Engineer: The target is a thermonuclease family protein from Noviherbaspirillum: MKLSHRSASFLFIGTLLTSSVAYAEKVKSIEDGNTMTILLDERPVLLKLAHIDAPEKKQAFGEASRQALAELCLGKNAVLQNKQFDYAGTLVAVVQCDGNEANRIQVERGFAWVDPKHNNDLSLPALEAMARRDRRGLWSEDDPTPPWKFRRSGRKTKLSQVRHSDDAICFVDKWGSYRIVDGDRRYGC

The starting minibinder is: NDEDDDELAEEINFLVAHIIVELQKPVPDKAKLKEMIDEALDIADEGDFDGAGEELKKLKAAQ

Predicted complex (target, then binder):
């Protein structure tokens, strides 16, 4: 058996800058704090960041979370790791934008929760705990509503004036259940 | 129900955060780690947190 020595010469050709095929999906738009549209083979594809769940667009800090992801990724080339498809066929991945892991940074800066239903990175809950301790981003509010709970309350939302409760009066809006404490909304009834 | 699921989600994230903090200590308390990991595995099973559950099993085996 012979081994062909077509060796080093072809590496130069293979490393022509056309090897741009090995990265990078251009980030076309940011939909919310964990969702973007990328160009995959020139086609727009919806991509969700793995492990995390960001505030909805209409939720408190939803726009701030979206803008934080846009600062990291918009108009840049994204490198995708651990690609999967969810039940709806949406692409889910760990996303590197200019060498920065957007999934982790969104949690670390207080712009997303760790989603325990879909998290397999055990390092993320500690970063969330630090963001909570330091009151970063969405953690600057007392007891912020997680997006999965917000989505459920939105399906049941009516503009209730008052609930019958001996202990507290709770109101319901499209961002969740809340009570008034010293003139401020406190989510988490 | 949904409220139980929300509590399990908070509990597992809380426990995993404490496990990681303990692992980062110069001299981790192995008995405390075992207790927290076992509890987190129980919560992962009850909440169907399969990703965290698989990683916690690997972590337990490495202790």

Analyst: Every structure and effect here is a computed prediction, with no experimental confirmation.

Engineer: Does N to Q at position 13, with A to K at 31, make the binder less effective?

Analyst: Yes, far less, by prediction. The longer Q13 loses N13's hydrogen bond to the target's V114 backbone, keeps touching V114 and P125, and reaches P116. The binder shifts, and its F49 leaves P116. Position 31 makes no lasting contact either way, but neither substitution can be blamed alone.

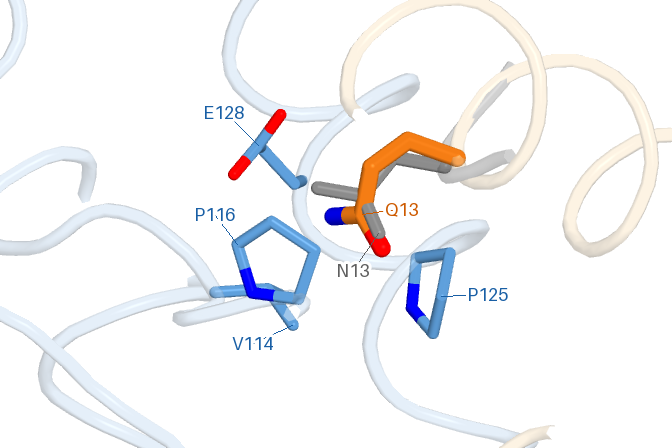
N to Q at position 13 near target V114, P116 and P125, with the old side chain gray, the new orange and target residues blue. Throughout, dashed lines are the polar contacts of just the one model drawn; the text follows the consensus of the predictions, so the two can differ.

Engineer: Do D to E at position 6 and V to F at 16 weaken or strengthen the association?

Analyst: They are predicted to weaken it greatly, leaving no reliable pose. In the running best, D6 forms a salt bridge with target R152, and V16 rests against target L122 and P125. Glutamate keeps the charge, so the bulky ring is my tentative suspect.

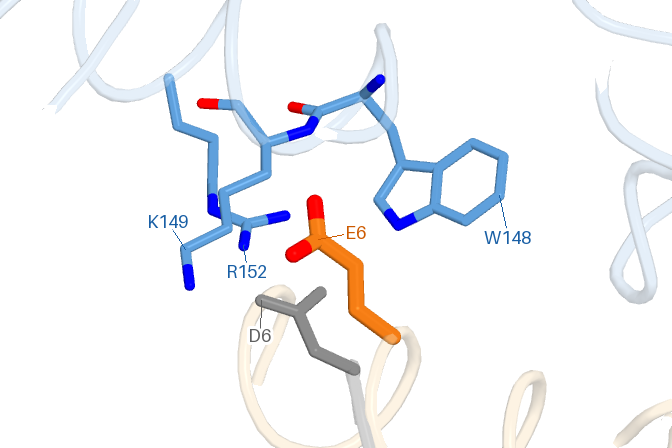
D to E at position 6, overlaid on the earlier pose, near target W148, K149 and R152.

Engineer: Is V to Y at position 16 alone likely to hurt?

Analyst: Yes, it likely hurts badly, and again no trustworthy pose emerges. The space against the target's L122 and P125 seems to fit valine but not an aromatic ring.

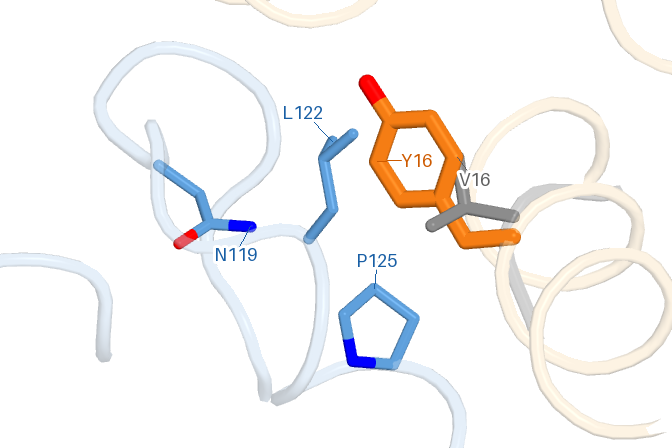
V to Y at position 16, overlaid on the earlier pose, near target L122 and P125.

Engineer: Would E to D at position 3 and N to D at 13 make the binder better?

Analyst: Probably not; it looks far worse and cannot be placed with confidence. Binder E3 has no regular partner. Aspartate lacks the hydrogen bond donor that N13 offers the target's V114 backbone, and a charge beside nonpolar residues may be costly.

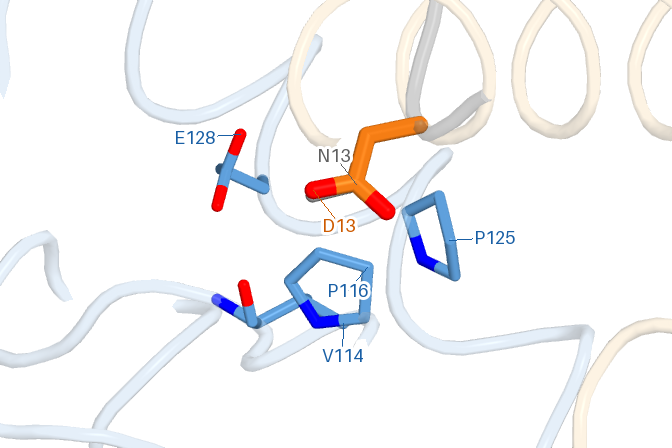
N to D at position 13, overlaid on the earlier pose, near target V114, P125 and E128.

Engineer: Does G to D at position 47 weaken binding?

Analyst: Yes, in the prediction it does. The binder trades a backbone hydrogen bond to target K117 for a salt bridge with it. Glycine may suit the end of the second helix by allowing backbone angles that other residues resist.

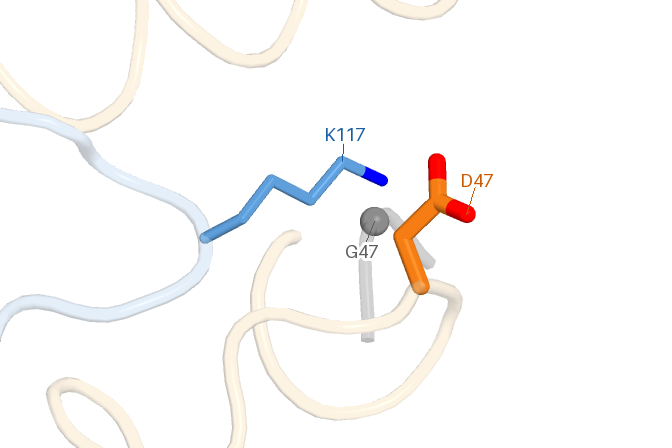
G to D at position 47 beside target K117, with the old binder overlaid on the new pose.

Engineer: What is the net effect of D to S at position 6?

Analyst: A large predicted loss. Serine hydrogen bonds to target W148 but gives up the R152 salt bridge. As the binder shifts, its E10 pairs with target R132 and I12 meets P116, while I20 leaves A126. The new contacts apparently cannot replace that charged anchor.

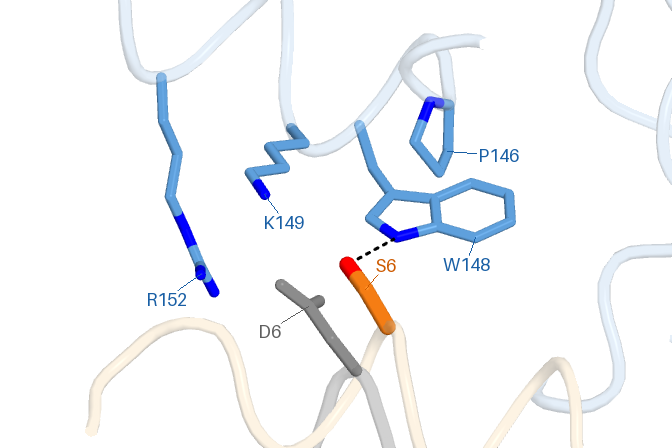
D to S at position 6 near target W148, K149 and R152.

Engineer: Do H to Q at position 18 and E to K at 35 make the binder less effective?

Analyst: No, it is predicted to be more effective, and this variant becomes the running best. Neither position holds a contact with the target before or after, so the interface does not explain the gain.

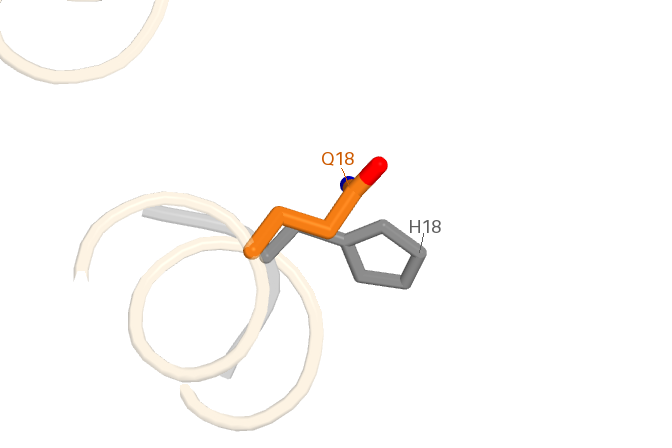
H to Q at position 18, with no target residue close enough to draw.

Engineer: Do A to I at position 9 and A to V at 17 weaken or strengthen the association?

Analyst: They weaken it sharply in the prediction, which finds no dependable pose. Binder A9 lies against target P116, and A17 against P125 and A126. Branched side chains may hold the helix away, though either substitution could be responsible.

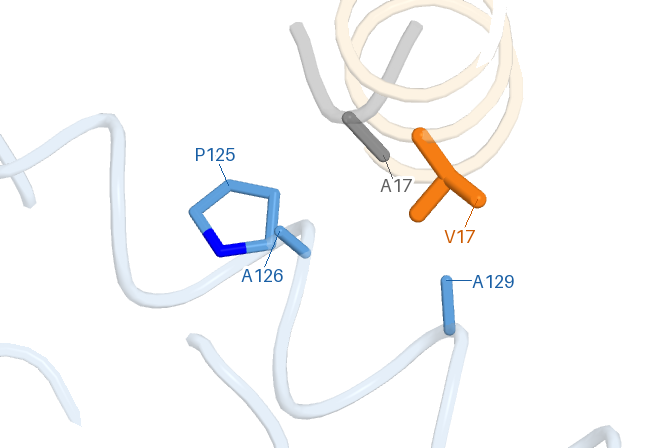
A to V at position 17 near target P125, A126 and A129.

Engineer: Is A to Q at position 52 likely to hurt?

Analyst: No, it should help, and it joins the running best. Alanine offers only a backbone hydrogen bond to target N119. Glutamine keeps that, adds a side-chain bond to N119 and a backbone bond to P116, and nestles against both and L122. Its length and amide seem well matched to this loop. Elsewhere, binder D6, I12 and G51 gain contacts with target W148, P116 and K117, respectively.

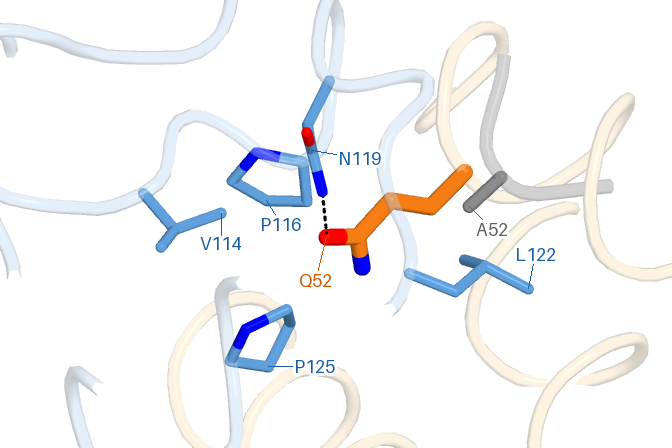
A to Q at position 52 near target P116, N119 and L122.

Engineer: Would F to K at position 49 and Q to L at 52 improve the binder?

Analyst: Probably not; it looks much worse. K49 loses the ring's packing on target P116 and K117, while L52 drops glutamine's hydrogen bonds and touches only N120. The binder moves, and its N13 releases the target's V114 backbone. Both substitutions plausibly loosen the hold on this loop.

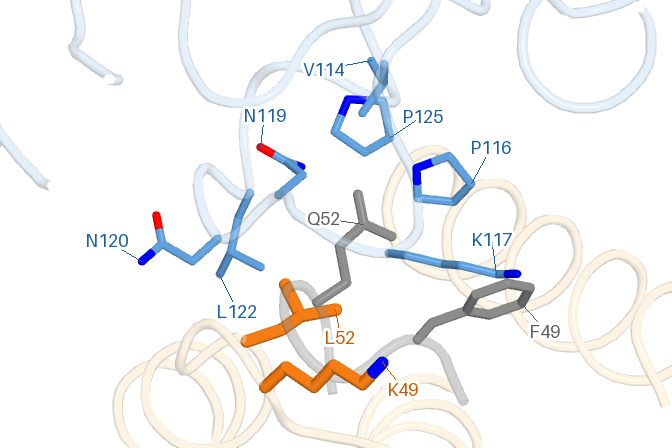
F to K at position 49 and Q to L at 52 near target P116, K117, N119 and N120.

Engineer: Does N to Q at position 13, now with I to W at 20, weaken binding?

Analyst: No, predicted binding strengthens, and both substitutions enter the running best. Binder I20 touches only target L122 by now, whereas tryptophan spreads over L122, S123 and A126. Q13 again swaps the V114 hydrogen bond for contact with P116. Binder G47 regains its bond to K117, although D6 leaves W148 and K149, and I12 slips from P116.

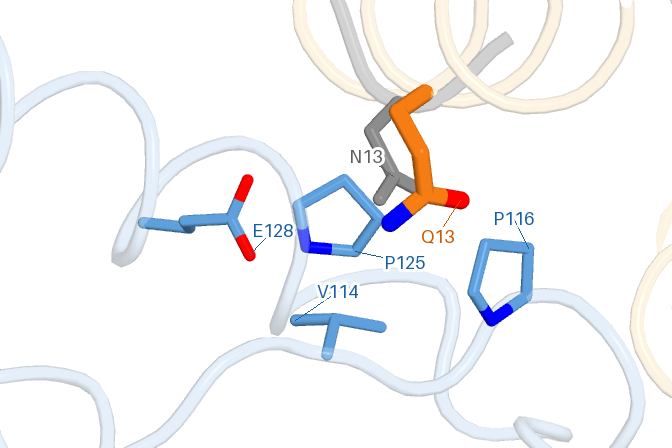
N to Q at position 13 near target V114, P116 and P125.

Engineer: What is the net effect of going back, Q to N at position 13?

Analyst: Essentially none is predicted, so Q13 stays. The bond to target V114 returns, as do those D6 and I12 contacts, but binder G47 and L56 lose K117 and L122. Since either amide serves here, W20 probably accounts for the previous gain.

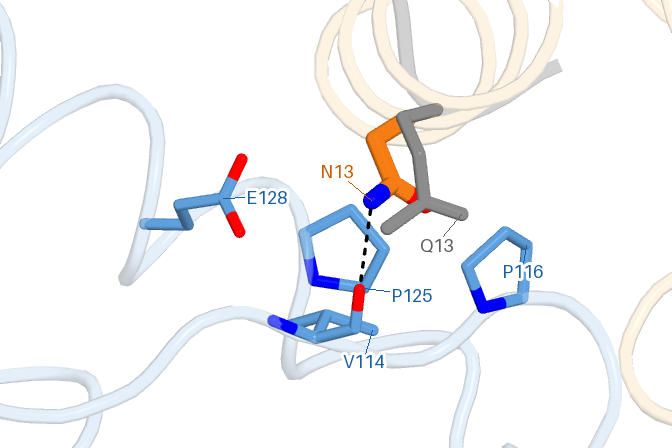
Q to N at position 13 near target V114, P116 and P125.

Engineer: Do Q to E at position 13 and W to I at 20 make the binder less effective?

Analyst: Yes, drastically so in the prediction, with no credible pose. The broad tryptophan contact goes, but earlier designs manage with isoleucine. That casts suspicion on the acid at 13, near target E128, echoing the aspartate variant, though neither acid appears alone.

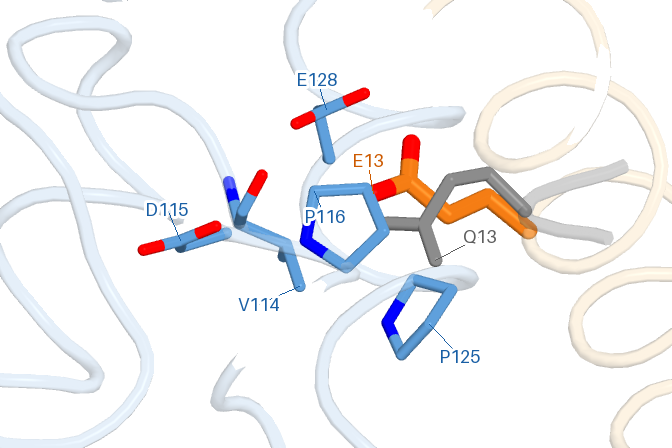
Q to E at position 13, overlaid on the earlier pose, near target V114, D115 and E128.

Engineer: Do I to N at position 12 and V to I at 16 weaken or strengthen the association?

Analyst: They are expected to weaken it. Position 12 loses a marginal touch on target P116, while I16 keeps L122 and P125. Binder D2 lets go of R152 and G47 loses its K117 bond, while D6 pairs with K117 and E10 with W148 and K149. The extra bulk at 16 may nudge the helix, but its effect is not isolated.

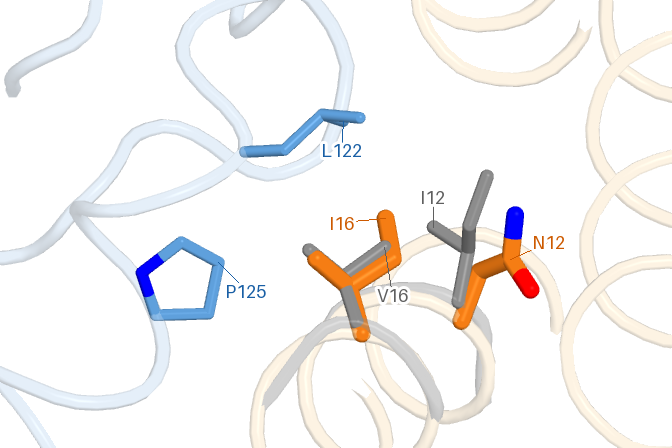
I to N at position 12 and V to I at 16 near target L122 and P125, with the old binder overlaid on the new pose.

Engineer: Are D to E at position 48 and L to M at 56 likely to hurt?

Analyst: Yes, they likely hurt severely, leaving the pose uncertain. Binder D48 only grazes target K117, and L56 sits against L122. These contacts do not explain so large a loss from two mild substitutions.

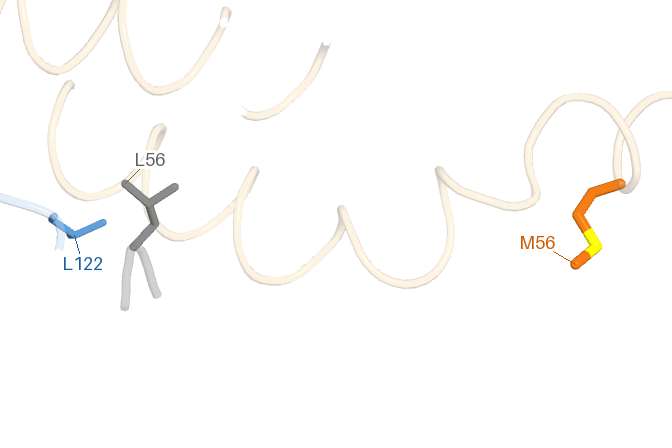
L to M at position 56, overlaid on the earlier pose, beside target L122.

Engineer: Which design is best overall?

Analyst: The one carrying Q13, Q18, W20, K35 and Q52, which has a confident modelled interface and is predicted to bind far better than the start: NDEDDDELAEEIQFLVAQIWVELQKPVPDKAKLKKMIDEALDIADEGDFDGQGEELKKLKAAQ

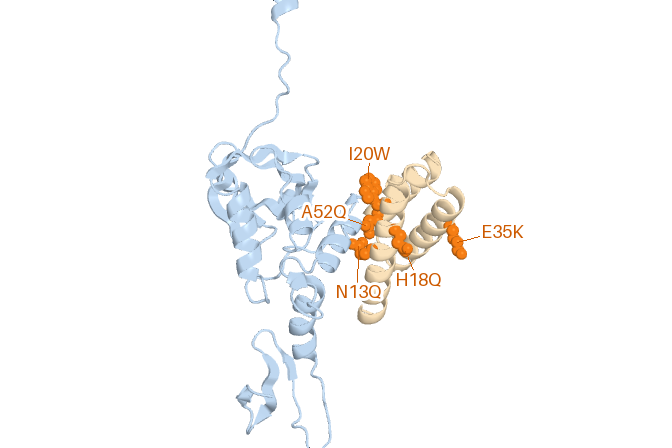
The final complex, target pale blue and binder pale orange, with side chains that differ from the start as orange spheres.

Engineer: What does this target want from a binder?

Analyst: The predictions favor acids at binder positions 2 and 6 facing target R152, and a close nonpolar fit from A9, V16 and A17 along the target's P116, L122, P125 and A126. Position 13 takes a neutral amide, and 20 has room for tryptophan. Along the target's loop, they favor G47 and F49 at K117, glutamine at 52 bonding to N119, and E55 and L56 against L122.

They disfavor an aromatic ring at 16, serine at 6 and aspartate at 47. From paired substitutions, and so less certainly, they also argue against acids at 13, added bulk at 9 and 17, and giving up F49 and Q52.